# Side-chain replacements in a minibinder against a muconolactone isomerase domain

The target was a muconolactone isomerase domain-containing protein.

Target sequence: MKAFRHTLLALTLTLTGLTSMTAPSLAQAQATSTITTGVMVILTVKPGVTREQVMAVMPDEIRQTVQLYLNGKVREWYSKSDGRGVVFLLDAKDTAEAHAIMEGLPLAKQDLMDHDYIAVGPLLPLRLLLAKP

Starting binder: GLSAKEIFEEMKKVYYEIIEENPKFKENIEKMIKELEKIIDENPDDDEFIFDAMFQAAYEPLKR

All structures and binding outcomes described here were computed, not measured.

## 1. Positions 2 and 51

The first variant changed L to K at position 2 and F to M at position 51. The calculation favored it over the starting binder, making it the incumbent. L2 had only grazed target E52, and K2 found no lasting partner. The flexible M51 lay against target R51, E52 and M55, just as the ring had, so the contacts left the gain unexplained.

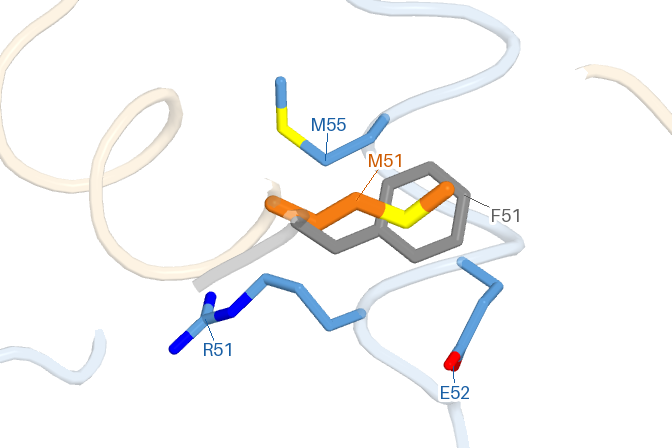
F to M at position 51, with the old side chain gray, the new one orange, and target R51, E52 and M55 blue. Only one of the repeated predictions is pictured each time, with dashes for its possible hydrogen bonds; the text follows the consensus of the predictions, so the two can differ.

## 2. Positions 22, 58, 59 and 64

Next came N to A at position 22, A to G at position 58, Y to F at position 59 and R to P at position 64. By the model, this variant was more likely to bind, and it became the incumbent.

Y59 had rested on target M58, I62, T65 and W77. F59 instead settled among target V45, V54, M58, G85, V86 and M113, with a backbone hydrogen bond to S79. Losing the hydroxyl plausibly suited this nonpolar pocket, and G58, which largely let go of target I62, may have made room. P64 added packing on target Y69, while A22 stayed on target L70. No replacement could be credited alone.

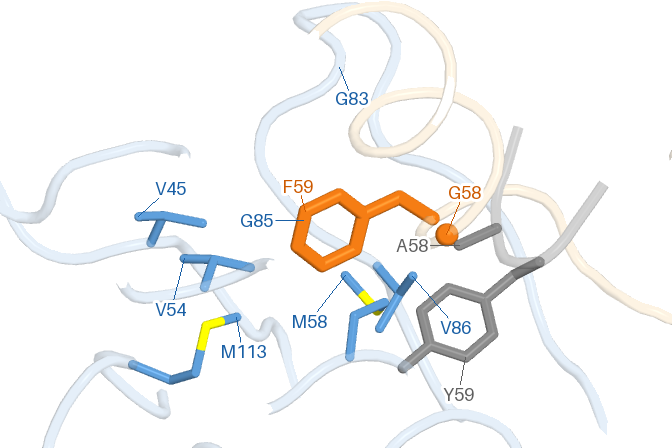
Y to F at position 59 and A to G at position 58 near target V45, M58 and V86, with the old binder laid onto the new pose.

## 3. Positions 10 and 58

Replacing E with K at position 10 and G with A at position 58 was disfavored relative to the incumbent. K10 still touched target P59. The restored methyl group met target M58, while binder F59 lost target M113 and binder F25 lost target V66. Crowding near the pocket was one possible cause, the charge reversal another.

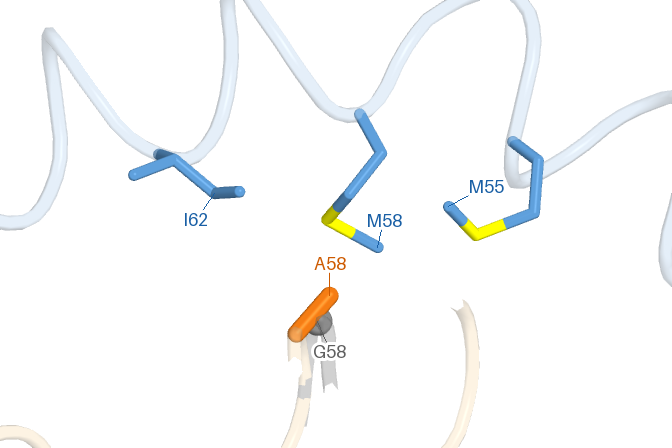
G to A at position 58, beside target M55, M58 and I62.

## 4. Positions 7, 24, 25 and 60

This variant combined I to K at position 7, K to M at position 24, F to R at position 25 and E to D at position 60. It was strongly disfavored, and the model could not place it reliably. In the incumbent, I7 covered target M55, and F25 covered target V66, Y69 and L70. Putting charges on those largely nonpolar surfaces was probably costly.

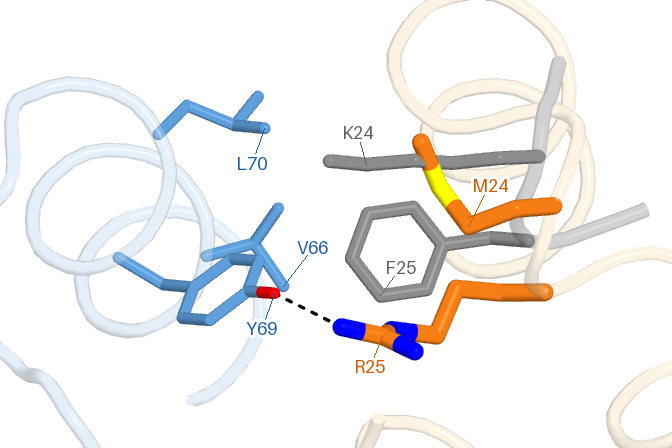
F to R at position 25 and K to M at position 24, near target V66, Y69 and L70.

## 5. Positions 10, 18, 55 and 62

With E to K at position 10, I to N at position 18, F to V at position 55 and L to G at position 62, predicted binding became far less likely. No dependable complex emerged. Smaller or more polar side chains presumably stripped away the packing of I18 on target V66, F55 on target R51, V54 and M55, and L62 on target V66 and W77.

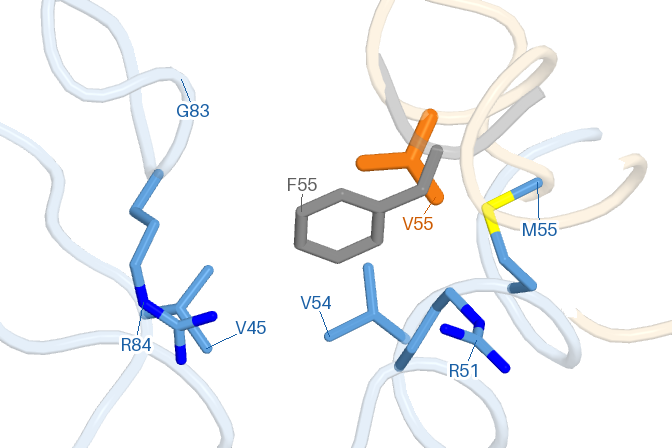
F to V at position 55 near target R51, V54 and M55, with the variant laid onto the incumbent's pose.

## 6. Positions 18 and 62

The replacements were I to M at position 18 and L to M at position 62. The calculation strongly disfavored the pair. M18 kept target V66 and added I62, but binder M11 lost target I62. M62 retained target W77 and gave up V66. Branched side chains may have fitted better, though these modest shifts hardly explained so large a drop.

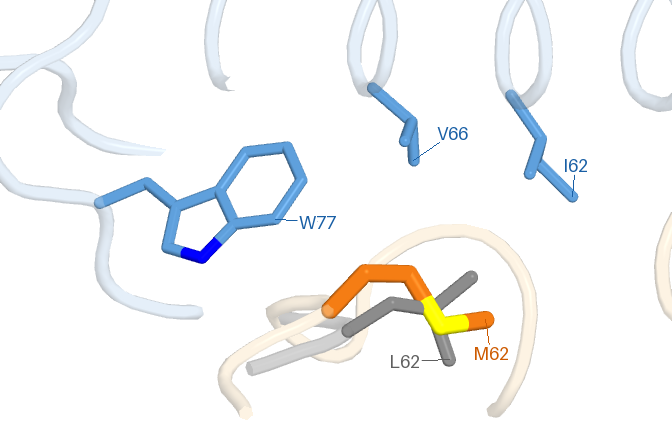
L to M at position 62, beside target I62, V66 and W77.

## 7. Positions 48 and 54

A variant with E to D at position 48 and M to L at position 54 was favored and took over as the incumbent. Where E48 had only brushed target R51, the shorter D48 formed a salt bridge and a backbone hydrogen bond with it. L54 touched target M55 less than M54 had. The charge pairing looked helpful, but either replacement could have been responsible.

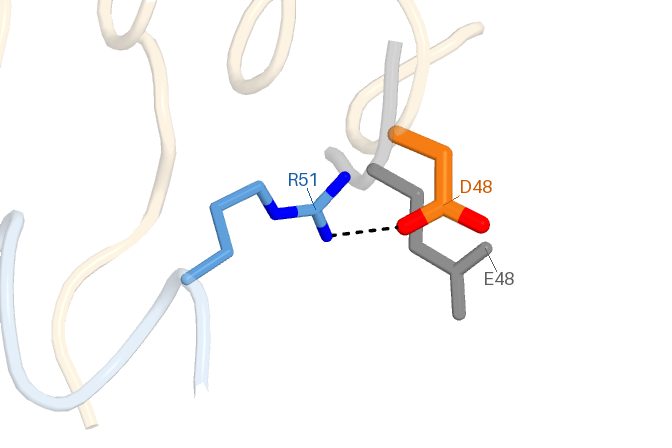
E to D at position 48, beside target R51.

## 8. Positions 52, 59, 61 and 63

Together, D to E at position 52, F to I at position 59, P to N at position 61 and K to F at position 63 made binding much less likely, by the model. I59 kept only target M58 and G85 from the ring's pocket, and N61 gave up proline's packing on target W77, Y78 and S79. E52 preserved the salt bridge to target R51 and F63 engaged target T65 and W77, apparently without making up the loss.

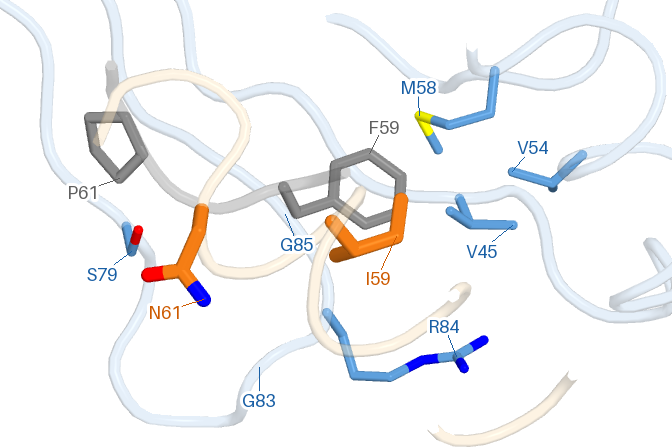
F to I at position 59 and P to N at position 61, near target V45, M58, S79 and G85.

## 9. Positions 25 and 55

Changing F to Y at both positions 25 and 55 left the prediction about level, and the incumbent stayed. Y55 kept target R51, V54 and M55, while Y25 held target L70 but lost Y69. Binder L62 picked up target Y69, and binder F59 lost part of its pocket. Both sites seemed to tolerate a hydroxyl on the ring.

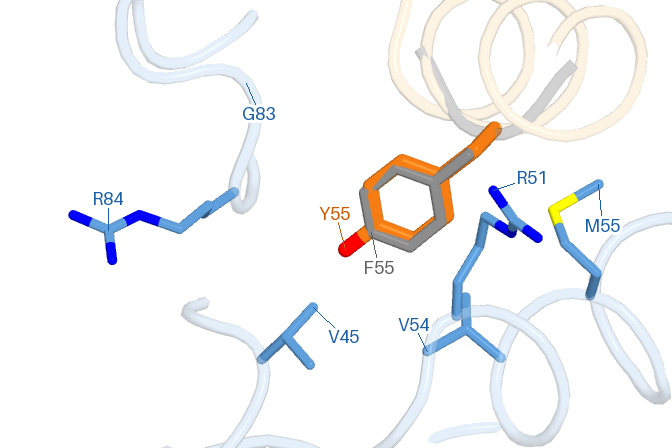
F to Y at position 55, near target R51, V54 and M55.

## 10. Positions 18, 55, 60 and 64

This variant carried I to M at position 18, F to Y at position 55, E to L at position 60 and P to Y at position 64. It was heavily disfavored. The binder shifted: position 64 left target Y69 for the region around R51, position 55 left target R51, V54 and M55 for G83, and L60 met target M55. The new contacts seemed a poor exchange for the old arrangement.

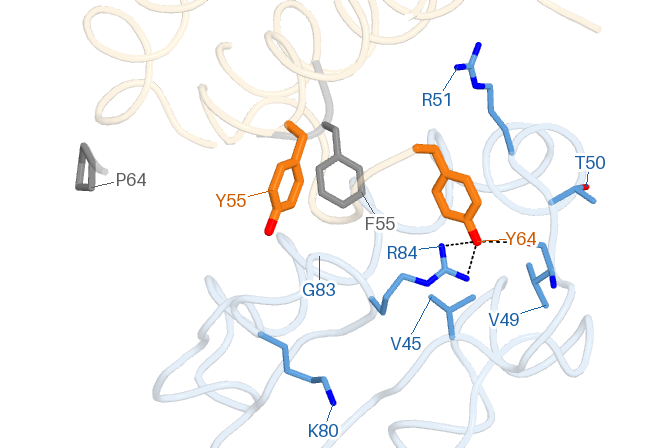
F to Y at position 55 and P to Y at position 64 near target V49, R51 and G83, with the old binder laid onto the new pose.

## 11. Positions 61 and 64

After P to L at position 61 and P to I at position 64, the model judged binding less likely. Position 61 moved from target W77, Y78 and S79 to I62, and position 64 lost target Y69. Binder F59 also lost its backbone hydrogen bond to target S79. The rigid prolines may have held the tail in shape.

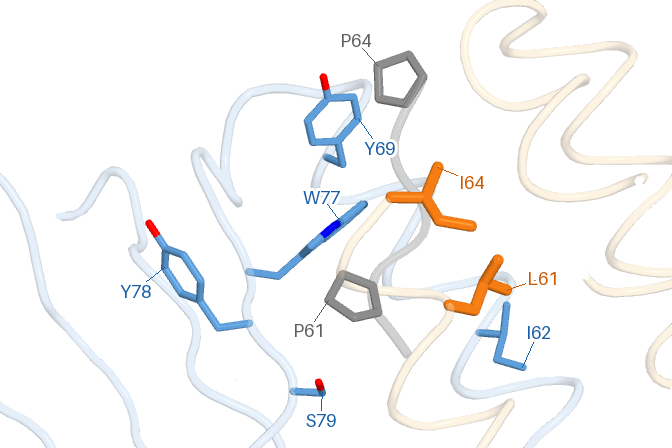
P to L at position 61 and P to I at position 64, near target I62, Y69 and W77.

## 12. Positions 22 and 48

Reverting A to N at position 22 and D to E at position 48 was neither favored nor disfavored, so the incumbent remained. N22 still lay on target L70. E48 now reproduced the aspartate's bonds to target R51, although close to the like charge of target E52. This cast doubt on D48 as the source of the gain in variant 7.

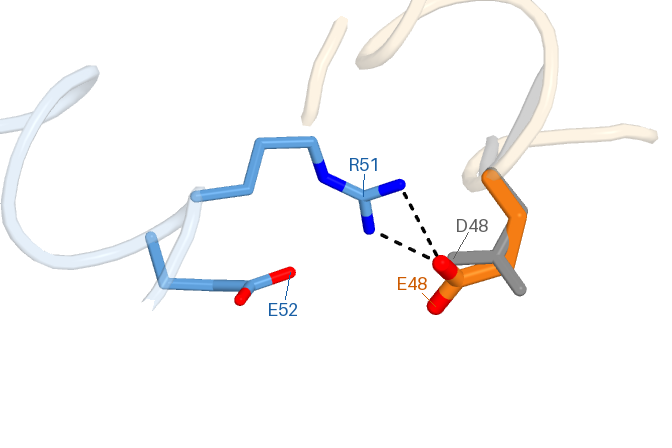
D to E at position 48, beside target R51 and E52.

## 13. Positions 10 and 51

Pairing E to K at position 10 with M to F at position 51 was disfavored by the calculation. K10 stayed on target P59, and F51 added target E52 to R51 and M55, so the contacts offered no clear cause. A preference for methionine would fit variant 1, but lysine appeared only in disfavored variants and could have been responsible.

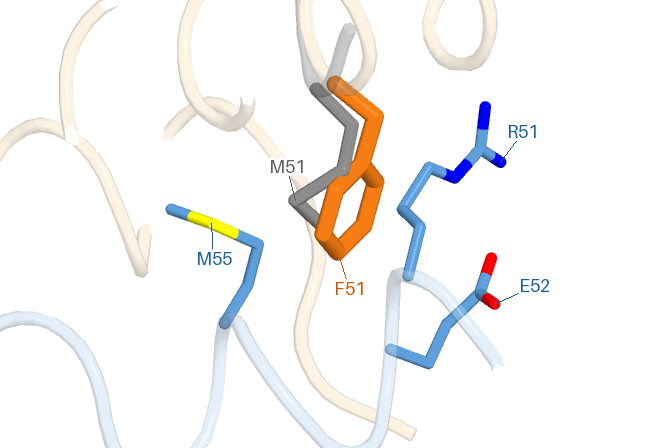
M to F at position 51, beside target R51, E52 and M55.

## 14. Positions 17, 22, 55 and 58

The replacements were E to Y at position 17, A to F at position 22, F to I at position 55 and G to F at position 58. The model found this variant far less likely to bind and gave it no trustworthy placement. Y17 removed the charge that had paired with target R63, I55 removed a ring from target V54 and M55, and F58 may have collided with target M58 and I62.

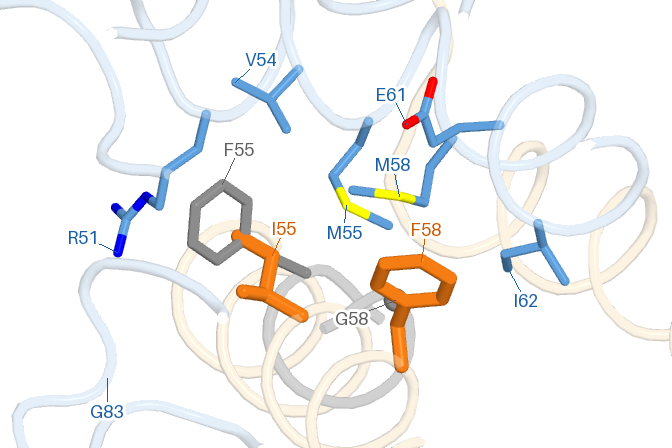
F to I at position 55 and G to F at position 58, near target V54, M55, M58 and I62.

## 15. Positions 11 and 51

M to Y at position 11 and M to D at position 51 lowered the predicted likelihood of binding. Y11 added target M58 to P59 and I62, and D51 stayed against target R51 and M55 without forming a salt bridge. Partly burying an unpaired charge may have outweighed the extra packing, though the tyrosine's effect was not isolated.

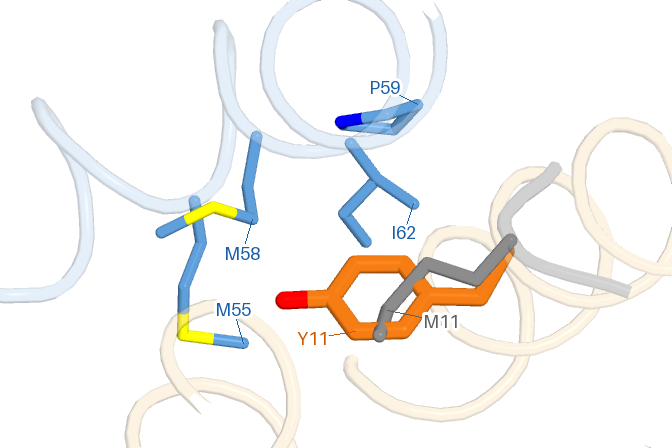
M to Y at position 11, near target M55, M58, P59 and I62.

## 16. Positions 15 and 25

A variant with Y to N at position 15 and F to R at position 25 was strongly disfavored. Its bound arrangement was uncertain. Y15 had covered target I62, and F25 target Y69 and L70. As in variant 4, trading aromatic packing for polar groups probably suited this surface poorly.

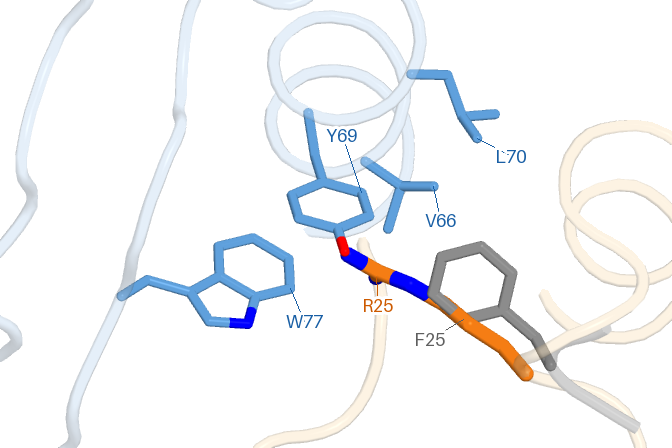
F to R at position 25 near target V66, Y69 and L70, with the variant laid onto the incumbent's pose.

## What the predictions favored

Variant 7 was the best design, strongly favored over the start and with a confidently predicted interface. It carried K2, A22, D48, M51, L54, G58, F59 and P64.

Final binder: GKSAKEIFEEMKKVYYEIIEEAPKFKENIEKMIKELEKIIDENPDDDDFIMDALFQAGFEPLKP

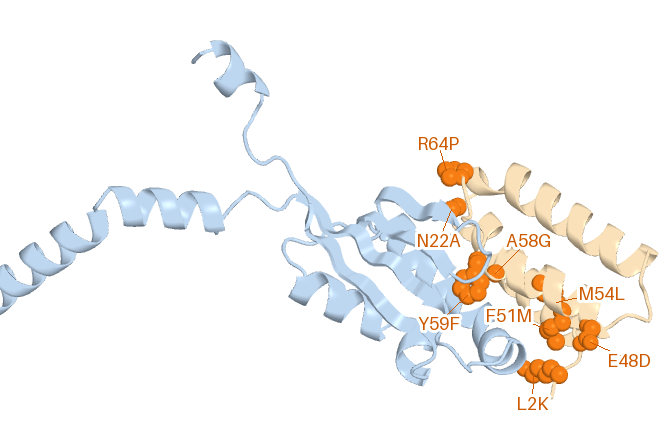
The final complex, with the target pale blue, the binder pale orange, and side chains that differ from the start as orange spheres.

The predictions favored a mostly nonpolar binding face. Binder F59 filled the pocket around target V45, M58 and V86, with a small glycine beside it. Aromatic rings at binder positions 25 and 55, branched I18 and L62, and M11, V14 and Y15 covered the target's helical surface from R51 to L70. Prolines at positions 61 and 64 laid the tail against target W77 and Y69. Acidic side chains at positions 48 and 52 paired with target R51, and binder E17 with target R63, while methionine appeared to suit position 51.

Because replacements came in groups, the warnings remained inferences: avoid charges on the nonpolar face, bulk at position 58, loss of the rings at positions 25, 55 and 59, and removal of the tail's prolines.